Biochemist: The target is bacterial adenine phosphoribosyltransferase: MNLRHYVRDIPDYPKKGITFFDITPILSTPKAFRYVIDQLYEKYKDCGADKIVAADARGFIFGAPLALKMGIGFVPIRKPGKLPYKNRCVTYDLEYGSDTLCMHVDAIEQGDKILMIDDLLATGGTAEGMIKLIREAGGEIVGAGFVIQLSFLDGDEVMRAADVKHDFLIGID

The starting minibinder is: NEEEVRNYKYDSIYELFKSKLKKGVKITNKIFKKILREALEQLEKEGLDLSGVDEDGIDMMFRDFKKNQ

Co-folded model of the target and the binder:
Amino acid sequence: MNLRHYVRDIPDYPKKGITFFDITPILSTPKAFRYVIDQLYEKYKDCGADKIVAADARGFIFGAPLALKMGIGFVPIRKPGKLPYKNRCVTYDLEYGSDTLCMHVDAIEQGDKILMIDDLLATGGTAEGMIKLIREAGGEIVGAGFVIQLSFLDGDEVMRAADVKHDFLIGID
Amino acid sequence: NEEEVRNYKYDSIYELFKSKLKKGVKITNKIFKKILREALEQLEKEGLDLSGVDEDGIDMMFRDFKKNQ
């Protein structure tokens, strides 16, 4: 399957002259959605993860089905105020706004092997925040999987600097 | 309309960001974040409503900027 055909190019969004990449045709096309989950499964079925961690909201879309297919637990990461009960939170280095990621204090146990899943690797800011949060909770990151990587935004440099091996299904220049 | 308002918000961010970037400076993610923060803070102080501006739109704007550098 050519997965790139199920990513809609939206011209002039968010402003004139910019192309936005919309993944909703992947989600609405059962064969494409299954293909994404199956490809991520083939990459990670033997990685030894105890849990998948994914961020709100599009990370959940791929992380939860993959966790189910792998027979492992799923841990949502959300913005502050979205998770009742005790939270562990991290404010990751955003000089253009306060962005904080939270998870439940009991979501990850010391020594848990964690697979990170998200829809998109852009600048790597969200991934960097997730890495910090997982490691502060005592988790060991065994991999990070993305549906799309935007090659011009150097998110791969963030992943390498954090010593996290990552993969993606679609590279977009 | 909503499209024109969105375009105006992102145009304002893009142009102010561009004006703050020194000539000859290669834009890294670190420089982008720093200058973007300054631009957004200034626009908010000047009264621009940044509702509806999100990370996805900012990332696409930044990708466009880097491709055209």
């Amino acid at each position: 399957m050519n997965l790139r055909h199920y990513v809609r190019d939206i011209p002039d969004y968010p402003k004139k002259g910019i192309t936005f990449f919309d993944i909703t045709p992947i989600l609405s096309t059962p064969k494409a959605f299954r293909y994404v989950i199956d490809q991520l499964y083939e990459k990670y079925k033997d990685c030894g993860a105890d849990k998948i961690v994914a961020a709100d909201a599009r990370g959940f879309i791929f992380g939860a089905p993959l966790a189910l297919k792998m027979g492992i637990g799923f841990v949502p990461i959300r913005k502050p105020g979205k998770l009742p009960y005790k939270n562990r939170c991290v404010t990751y280095d955003l000089e253009y706004g306060s962005d904080t990621l939270c998870m439940h204090v009991d979501a990850i146990e010391q020594g848990d092997k964690i697979l990170m899943i998200d829809d998109l690797l852009a600048t790597g800011g969200t991934a960097e925040g997730m890495i910090k949060l997982i490691r502060e909770a005592g988790g060991e990151i065994v991999g990070a999987g993305f549906v799309i990587q935007l090659s011009f935004l150097d998110g791969d440099e963030v992943m390498r600097a954090a010593d996290v091996k990552h993969d993606f299904l679609i590279g977009i220049d | 309309n909503e499209e024109e308002v969105r375009n105006y918000k992102y145009d304002s961010i893009y142009e102010l960001f561009k004006s703050k970037l020194k000539k000859g400076v290669k834009i890294t993610n670190k420089i982008f974040k720093k200058i973007l923060r300054e631009a957004l803070e200034q626009l908010e102080k000047e009264g621009l409503d940044l509702s509806g501006v999100d990370e996805d739109g900012i990332d696409m704007m930044f990708r466009d900027f880097k491709k055209n550098q």

Structural biologist: All structures and changes in binding here are predictions, not measurements.

Biochemist: What do the binder replacements R6Y, D11Y and R37Y do?

Structural biologist: Arg6 touches target Tyr13 and Pro14, Asp11 pairs with Lys15, and Arg37 meets Glu95 and Tyr96. The mutant is predicted to bind far worse. No reliable pose emerges, though losing the salt bridge may contribute.

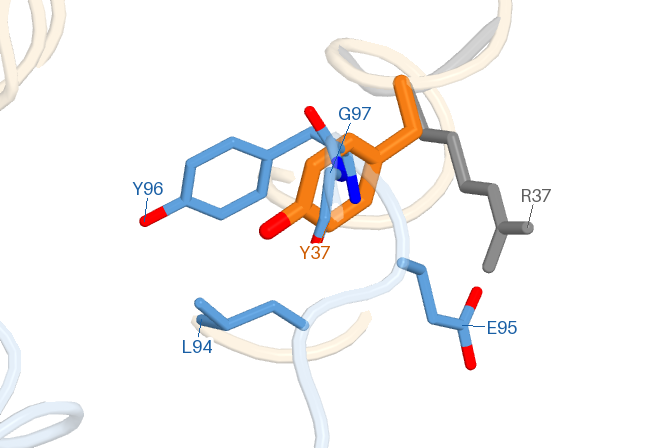
R37Y overlaid on the earlier pose near Glu95 and Tyr96, with the old side chain gray, the new orange and target residues blue. In every panel, a dashed line is a polar contact in that particular model; the discussion ignores those that don't recur across predictions.

Biochemist: What about N7Y, L36W and M60I?

Structural biologist: Asn7 contacts target Lys15 and Lys16, Leu36 touches Tyr96, and Met60 rests against Phe20, Phe21 and Leu150. The modelled interaction gets much weaker. The binder's placement is uncertain; perhaps the new shapes fit poorly.

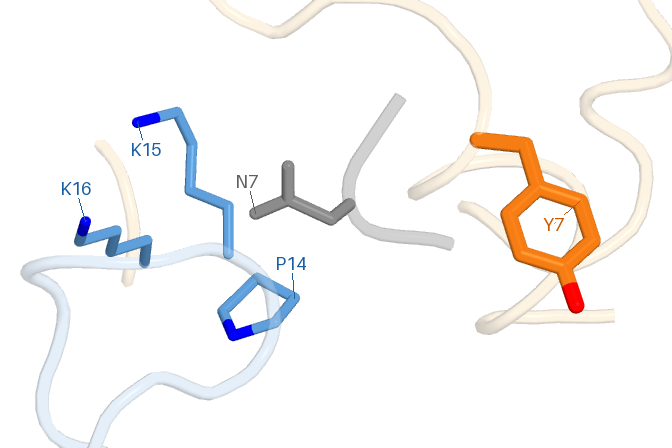
N7Y overlaid on the earlier pose near target Lys15 and Lys16.

Biochemist: And D11A, L36W and D56Y?

Structural biologist: Asp11 and Asp56 form salt bridges with target Lys15 and Arg58, while Leu36 meets Tyr96. This is computed to be very unfavorable. There is no dependable pose, plausibly because both charge pairs disappear.

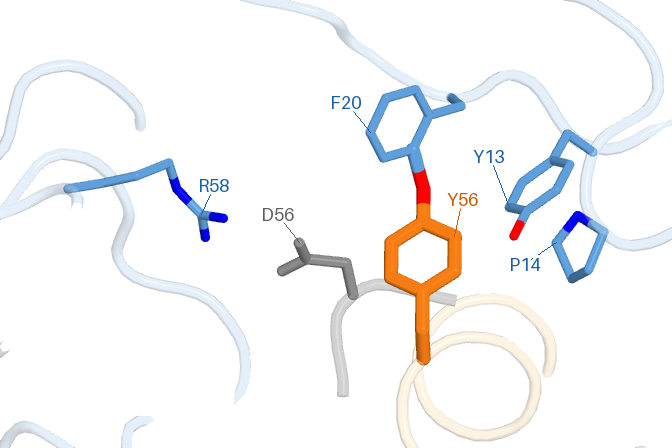
D56Y with target Phe20 and Arg58.

Biochemist: Suppose D56Y comes with F62M instead?

Structural biologist: In helix 3, Asp56 touches target Phe20 as well as Arg58, and Phe62 touches Thr123 and Leu153. Predicted binding is worse. Tyr56 hydrogen-bonds to the backbone of target Thr19 and Phe21, and Met62 meets Glu95 and Thr123, but these may not repay the lost salt bridge.

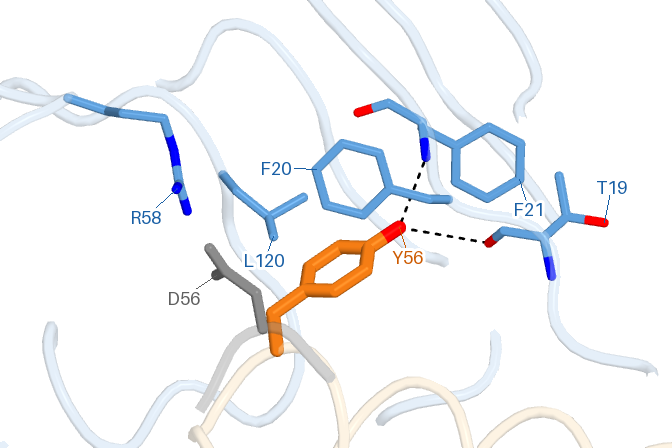
D56Y with target Thr19, Phe21 and Arg58.

Biochemist: How do D56E, D59F and M60Y fare?

Structural biologist: Asp56 pairs with target Arg58, Asp59 touches only Ala122, and Met60 meets Phe20, Phe21 and Leu150. The modelled interaction gets stronger, making this the best design so far. Glu56 keeps the salt bridge and reaches target Leu120, Tyr60 keeps methionine's partners, and Phe59 adds Glu95, Thr123, Leu150 and Leu153. Rings probably suit this largely nonpolar surface, though no replacement can be credited alone.

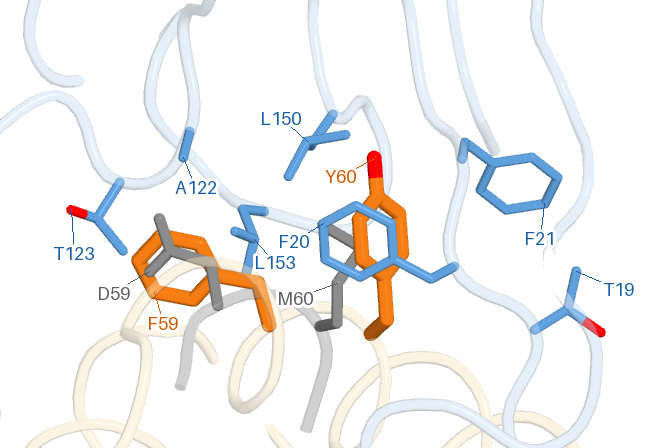
M60Y and D59F with target Phe20, Phe21, Leu150 and Leu153.

Biochemist: From that design, what about N7D and E55D?

Structural biologist: Asn7 hydrogen-bonds to the backbone of target Lys16, and Glu55 sits near the similarly charged Glu95. The pair is predicted to diminish binding sharply. Asp7 loses the hydrogen bond while Asp55 still faces a negative charge, which may explain part of the drop.

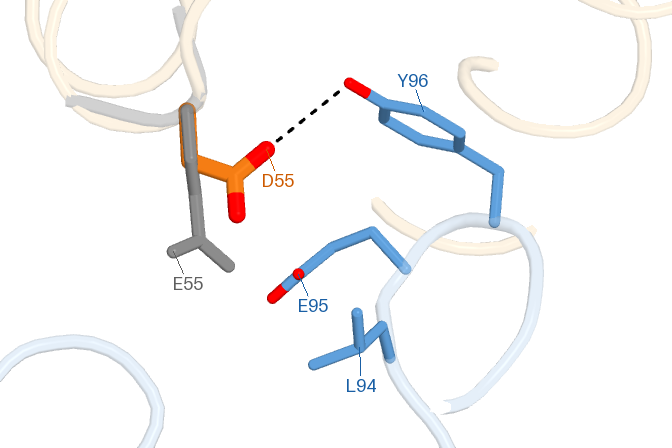
E55D with target Glu95 and Tyr96.

Biochemist: And R37K, G57A and D64E?

Structural biologist: Arg37 now only grazes target Glu95, Gly57 hardly reaches Pro14 and Phe20, and Asp64 touches Ile18. This mutant is predicted to bind better, and all three replacements carry forward. Lys37 lies against target Tyr96, Ala57 settles onto Pro14 and Phe20, and Glu64 keeps Ile18. Snugger packing is a plausible reason.

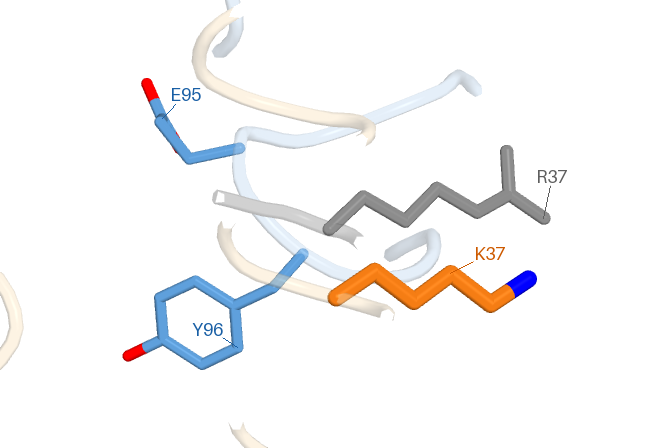
R37K with target Glu95 and Tyr96.

Biochemist: What do Y60I and F62A do?

Structural biologist: Tyr60 lies against target Phe20, Phe21 and Leu150, and Phe62 against Phe152 and Leu153. The modelled interaction gets far weaker. Ile60 retains its partners and adds target Ile18, but Ala62 scarcely reaches its own. Removing both rings probably leaves gaps.

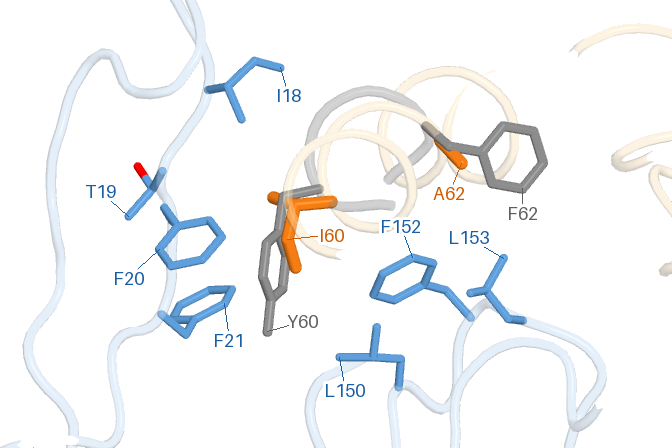
Y60I and F62A with target Phe20, Phe21, Phe152 and Leu153.

Biochemist: What happens with K33H and A57I?

Structural biologist: Lys33 touches target Leu94 and Glu95, and Ala57 meets Pro14 and Phe20. Binding is less likely, by the model. His33 hydrogen-bonds to target Glu95 and Asp154, and Ile57 keeps alanine's partners, but binder Arg6 loses its contacts. The bulkier isoleucine may nudge helix 1 aside.

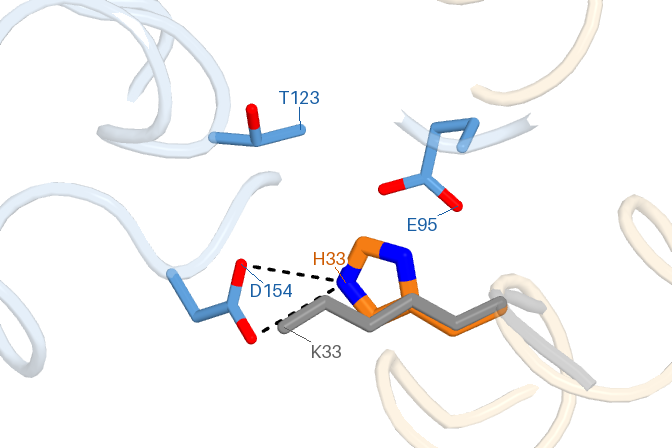
K33H with target Glu95, Thr123 and Asp154, the old binder overlaid on the new pose.

Biochemist: How about K33Q, F59W and R63L?

Structural biologist: Lys33 and Phe59 both meet target Glu95, Phe59 also covers Leu150 and Leu153, and Arg63 hydrogen-bonds to the backbone of Asp173. The combination is computed to be highly unfavorable. No trustworthy pose results; tryptophan may be too large, and leucine's side chain cannot hydrogen-bond.

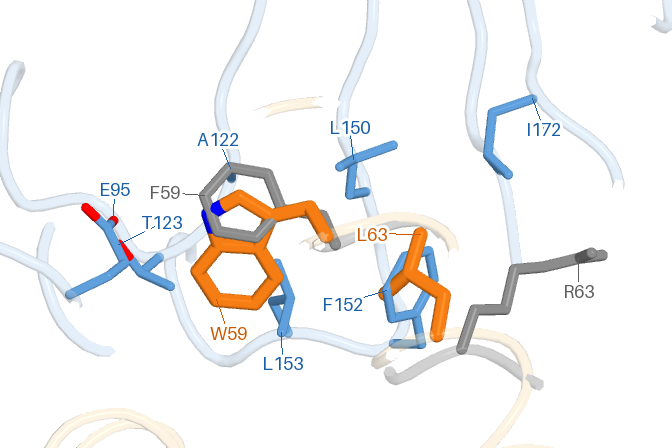
F59W and R63L overlaid on the earlier pose near target Leu150, Phe152 and Leu153.

Biochemist: And R6V, Y10V and E55V?

Structural biologist: In helix 1, Arg6 touches target Tyr13 and Pro14, and Tyr10 meets Pro14 and Lys15; Glu55 sits near Glu95. Predicted binding is much worse. Val55 gains target Tyr96, but Val6 makes no lasting contact and Val10 keeps only Pro14. The shorter side chains probably loosen helix 1's hold on this target loop.

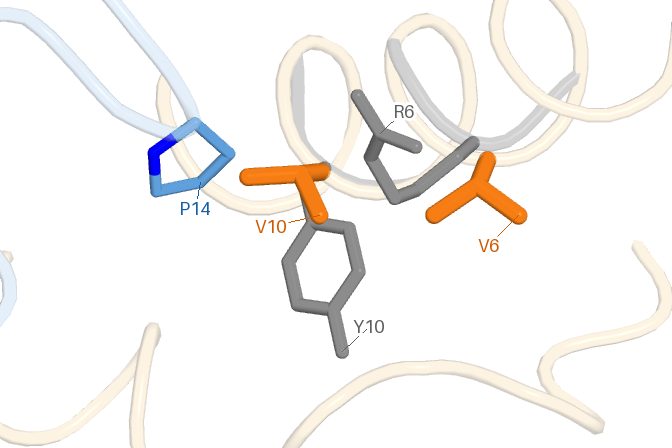
R6V and Y10V with target Pro14, the old binder overlaid on the new pose.

Biochemist: What about E55Q, F59Y and R63K?

Structural biologist: Glu55 faces target Glu95, Phe59 covers the patch around Leu150, and Arg63 meets Phe21, Phe152, Ile172 and Asp173. These replacements are predicted to diminish binding. Gln55 makes little contact and Tyr59 adds a hydrogen bond to target Glu95, but Lys63 loses the one to Asp173, which may matter more.

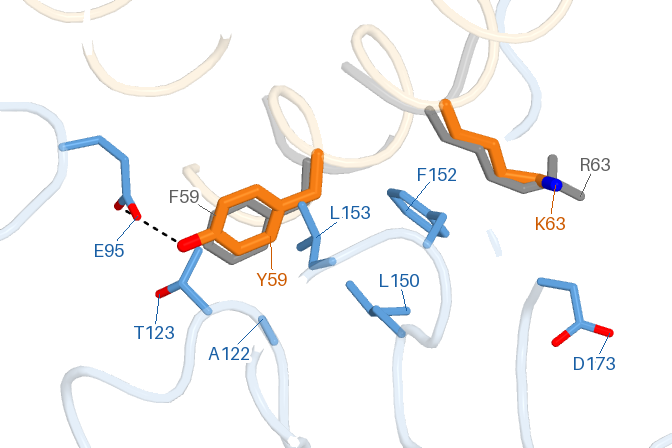
F59Y and R63K with target Glu95, Leu150 and Asp173.

Biochemist: How do I31T and L50F fare?

Structural biologist: Neither Ile31 in helix 2 nor Leu50 in a loop consistently touches the target. The pair is predicted to boost binding, and both carry forward. Thr31 stays off the interface, while Phe50 rests against target Tyr96, to which binder Glu55 now hydrogen-bonds. These gains may outweigh the contacts that binder Arg6 loses, though neither replacement is tested alone.

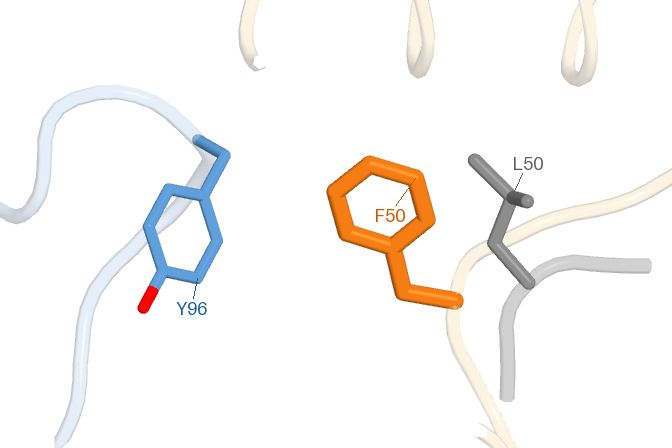
L50F with target Tyr96, the old binder overlaid on the new pose.

Biochemist: From there, what do F50W, F62M and R63N do?

Structural biologist: Phe50 touches target Tyr96, Phe62 meets Phe152 and Leu153, and Arg63 spans Phe21, Phe152, Ile172 and Asp173. The modelled interaction gets weaker. Trp50 only brushes target Tyr96, Met62 keeps its partners, and Asn63 retains the hydrogen bond but loses Phe21 and Ile172. Reduced packing is the likely cost.

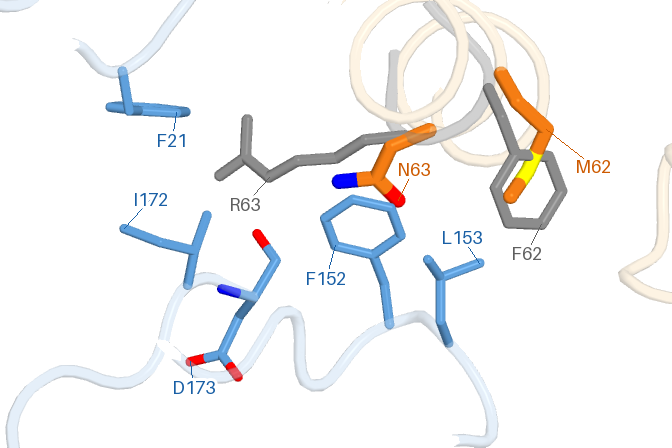
R63N and F62M with target Phe21, Phe152, Ile172 and Asp173.

Biochemist: And L36F, Y60F and R63E?

Structural biologist: Leu36 touches target Tyr96, Tyr60 sits among Phe20, Phe21, Leu150 and Phe152, and Arg63 contacts Asp173. This mutant is far less likely to bind, by the model. Its position is unresolved, but Glu63 might repel target Asp173.

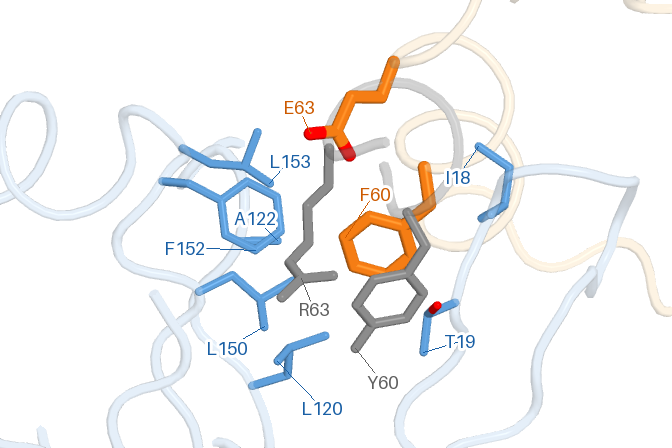
Y60F and R63E with target Leu150, Phe152 and Leu153.

Biochemist: What about F62Y and E64Y?

Structural biologist: Phe62 meets target Phe152 and Leu153, and Glu64 touches Gly17 and Ile18. Predicted binding is about the same, so the best design so far stands. Both tyrosines keep the old partners, suggesting that they fit but add little.

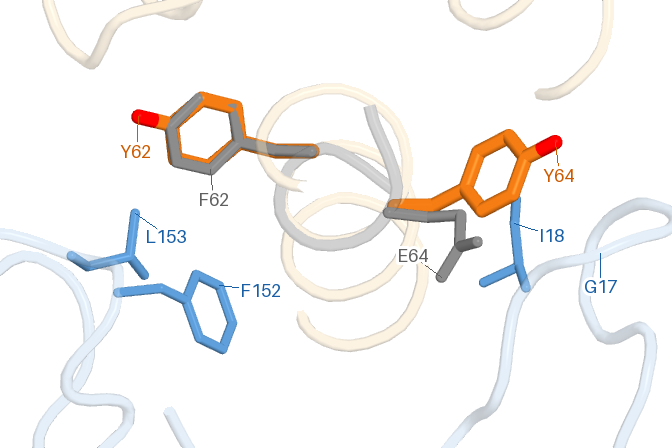
E64Y and F62Y with target Gly17, Ile18, Phe152 and Leu153.

Biochemist: Which design is best overall?

Structural biologist: The one carrying I31T, R37K, L50F, D56E, G57A, D59F, M60Y and D64E, predicted to bind far better than the start: NEEEVRNYKYDSIYELFKSKLKKGVKITNKTFKKILKEALEQLEKEGLDFSGVDEEAIFYMFREFKKNQ

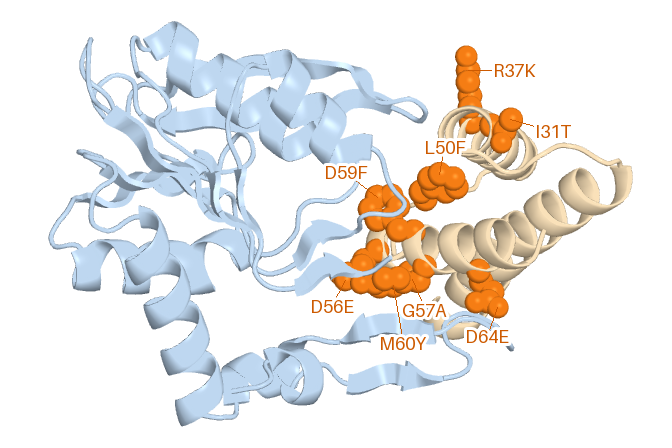
The final complex, target pale blue and binder pale orange, with side chains that differ from the start as orange spheres.

Biochemist: So what does this target want from a binder?

Structural biologist: The predictions favor rings at binder positions 59, 60 and 62 in helix 3, against target Phe20, Phe21, Leu150, Phe152 and Leu153. Around them, they favor an acid at 56 for target Arg58, a small alanine at 57, and arginine at 63 for both packing and a backbone hydrogen bond. Binder Leu36, Leu40 and Phe50 offer nonpolar surface to target Tyr96, while binder Tyr10 and Asp11 hold target Pro14 and Lys15.

They disfavor mutants that break the salt bridges, strip the helix 3 rings, replace Arg63, enlarge Leu36 or shorten the contacting side chains of helix 1. Every mutant combines replacements, so these preferences at single positions remain inferences.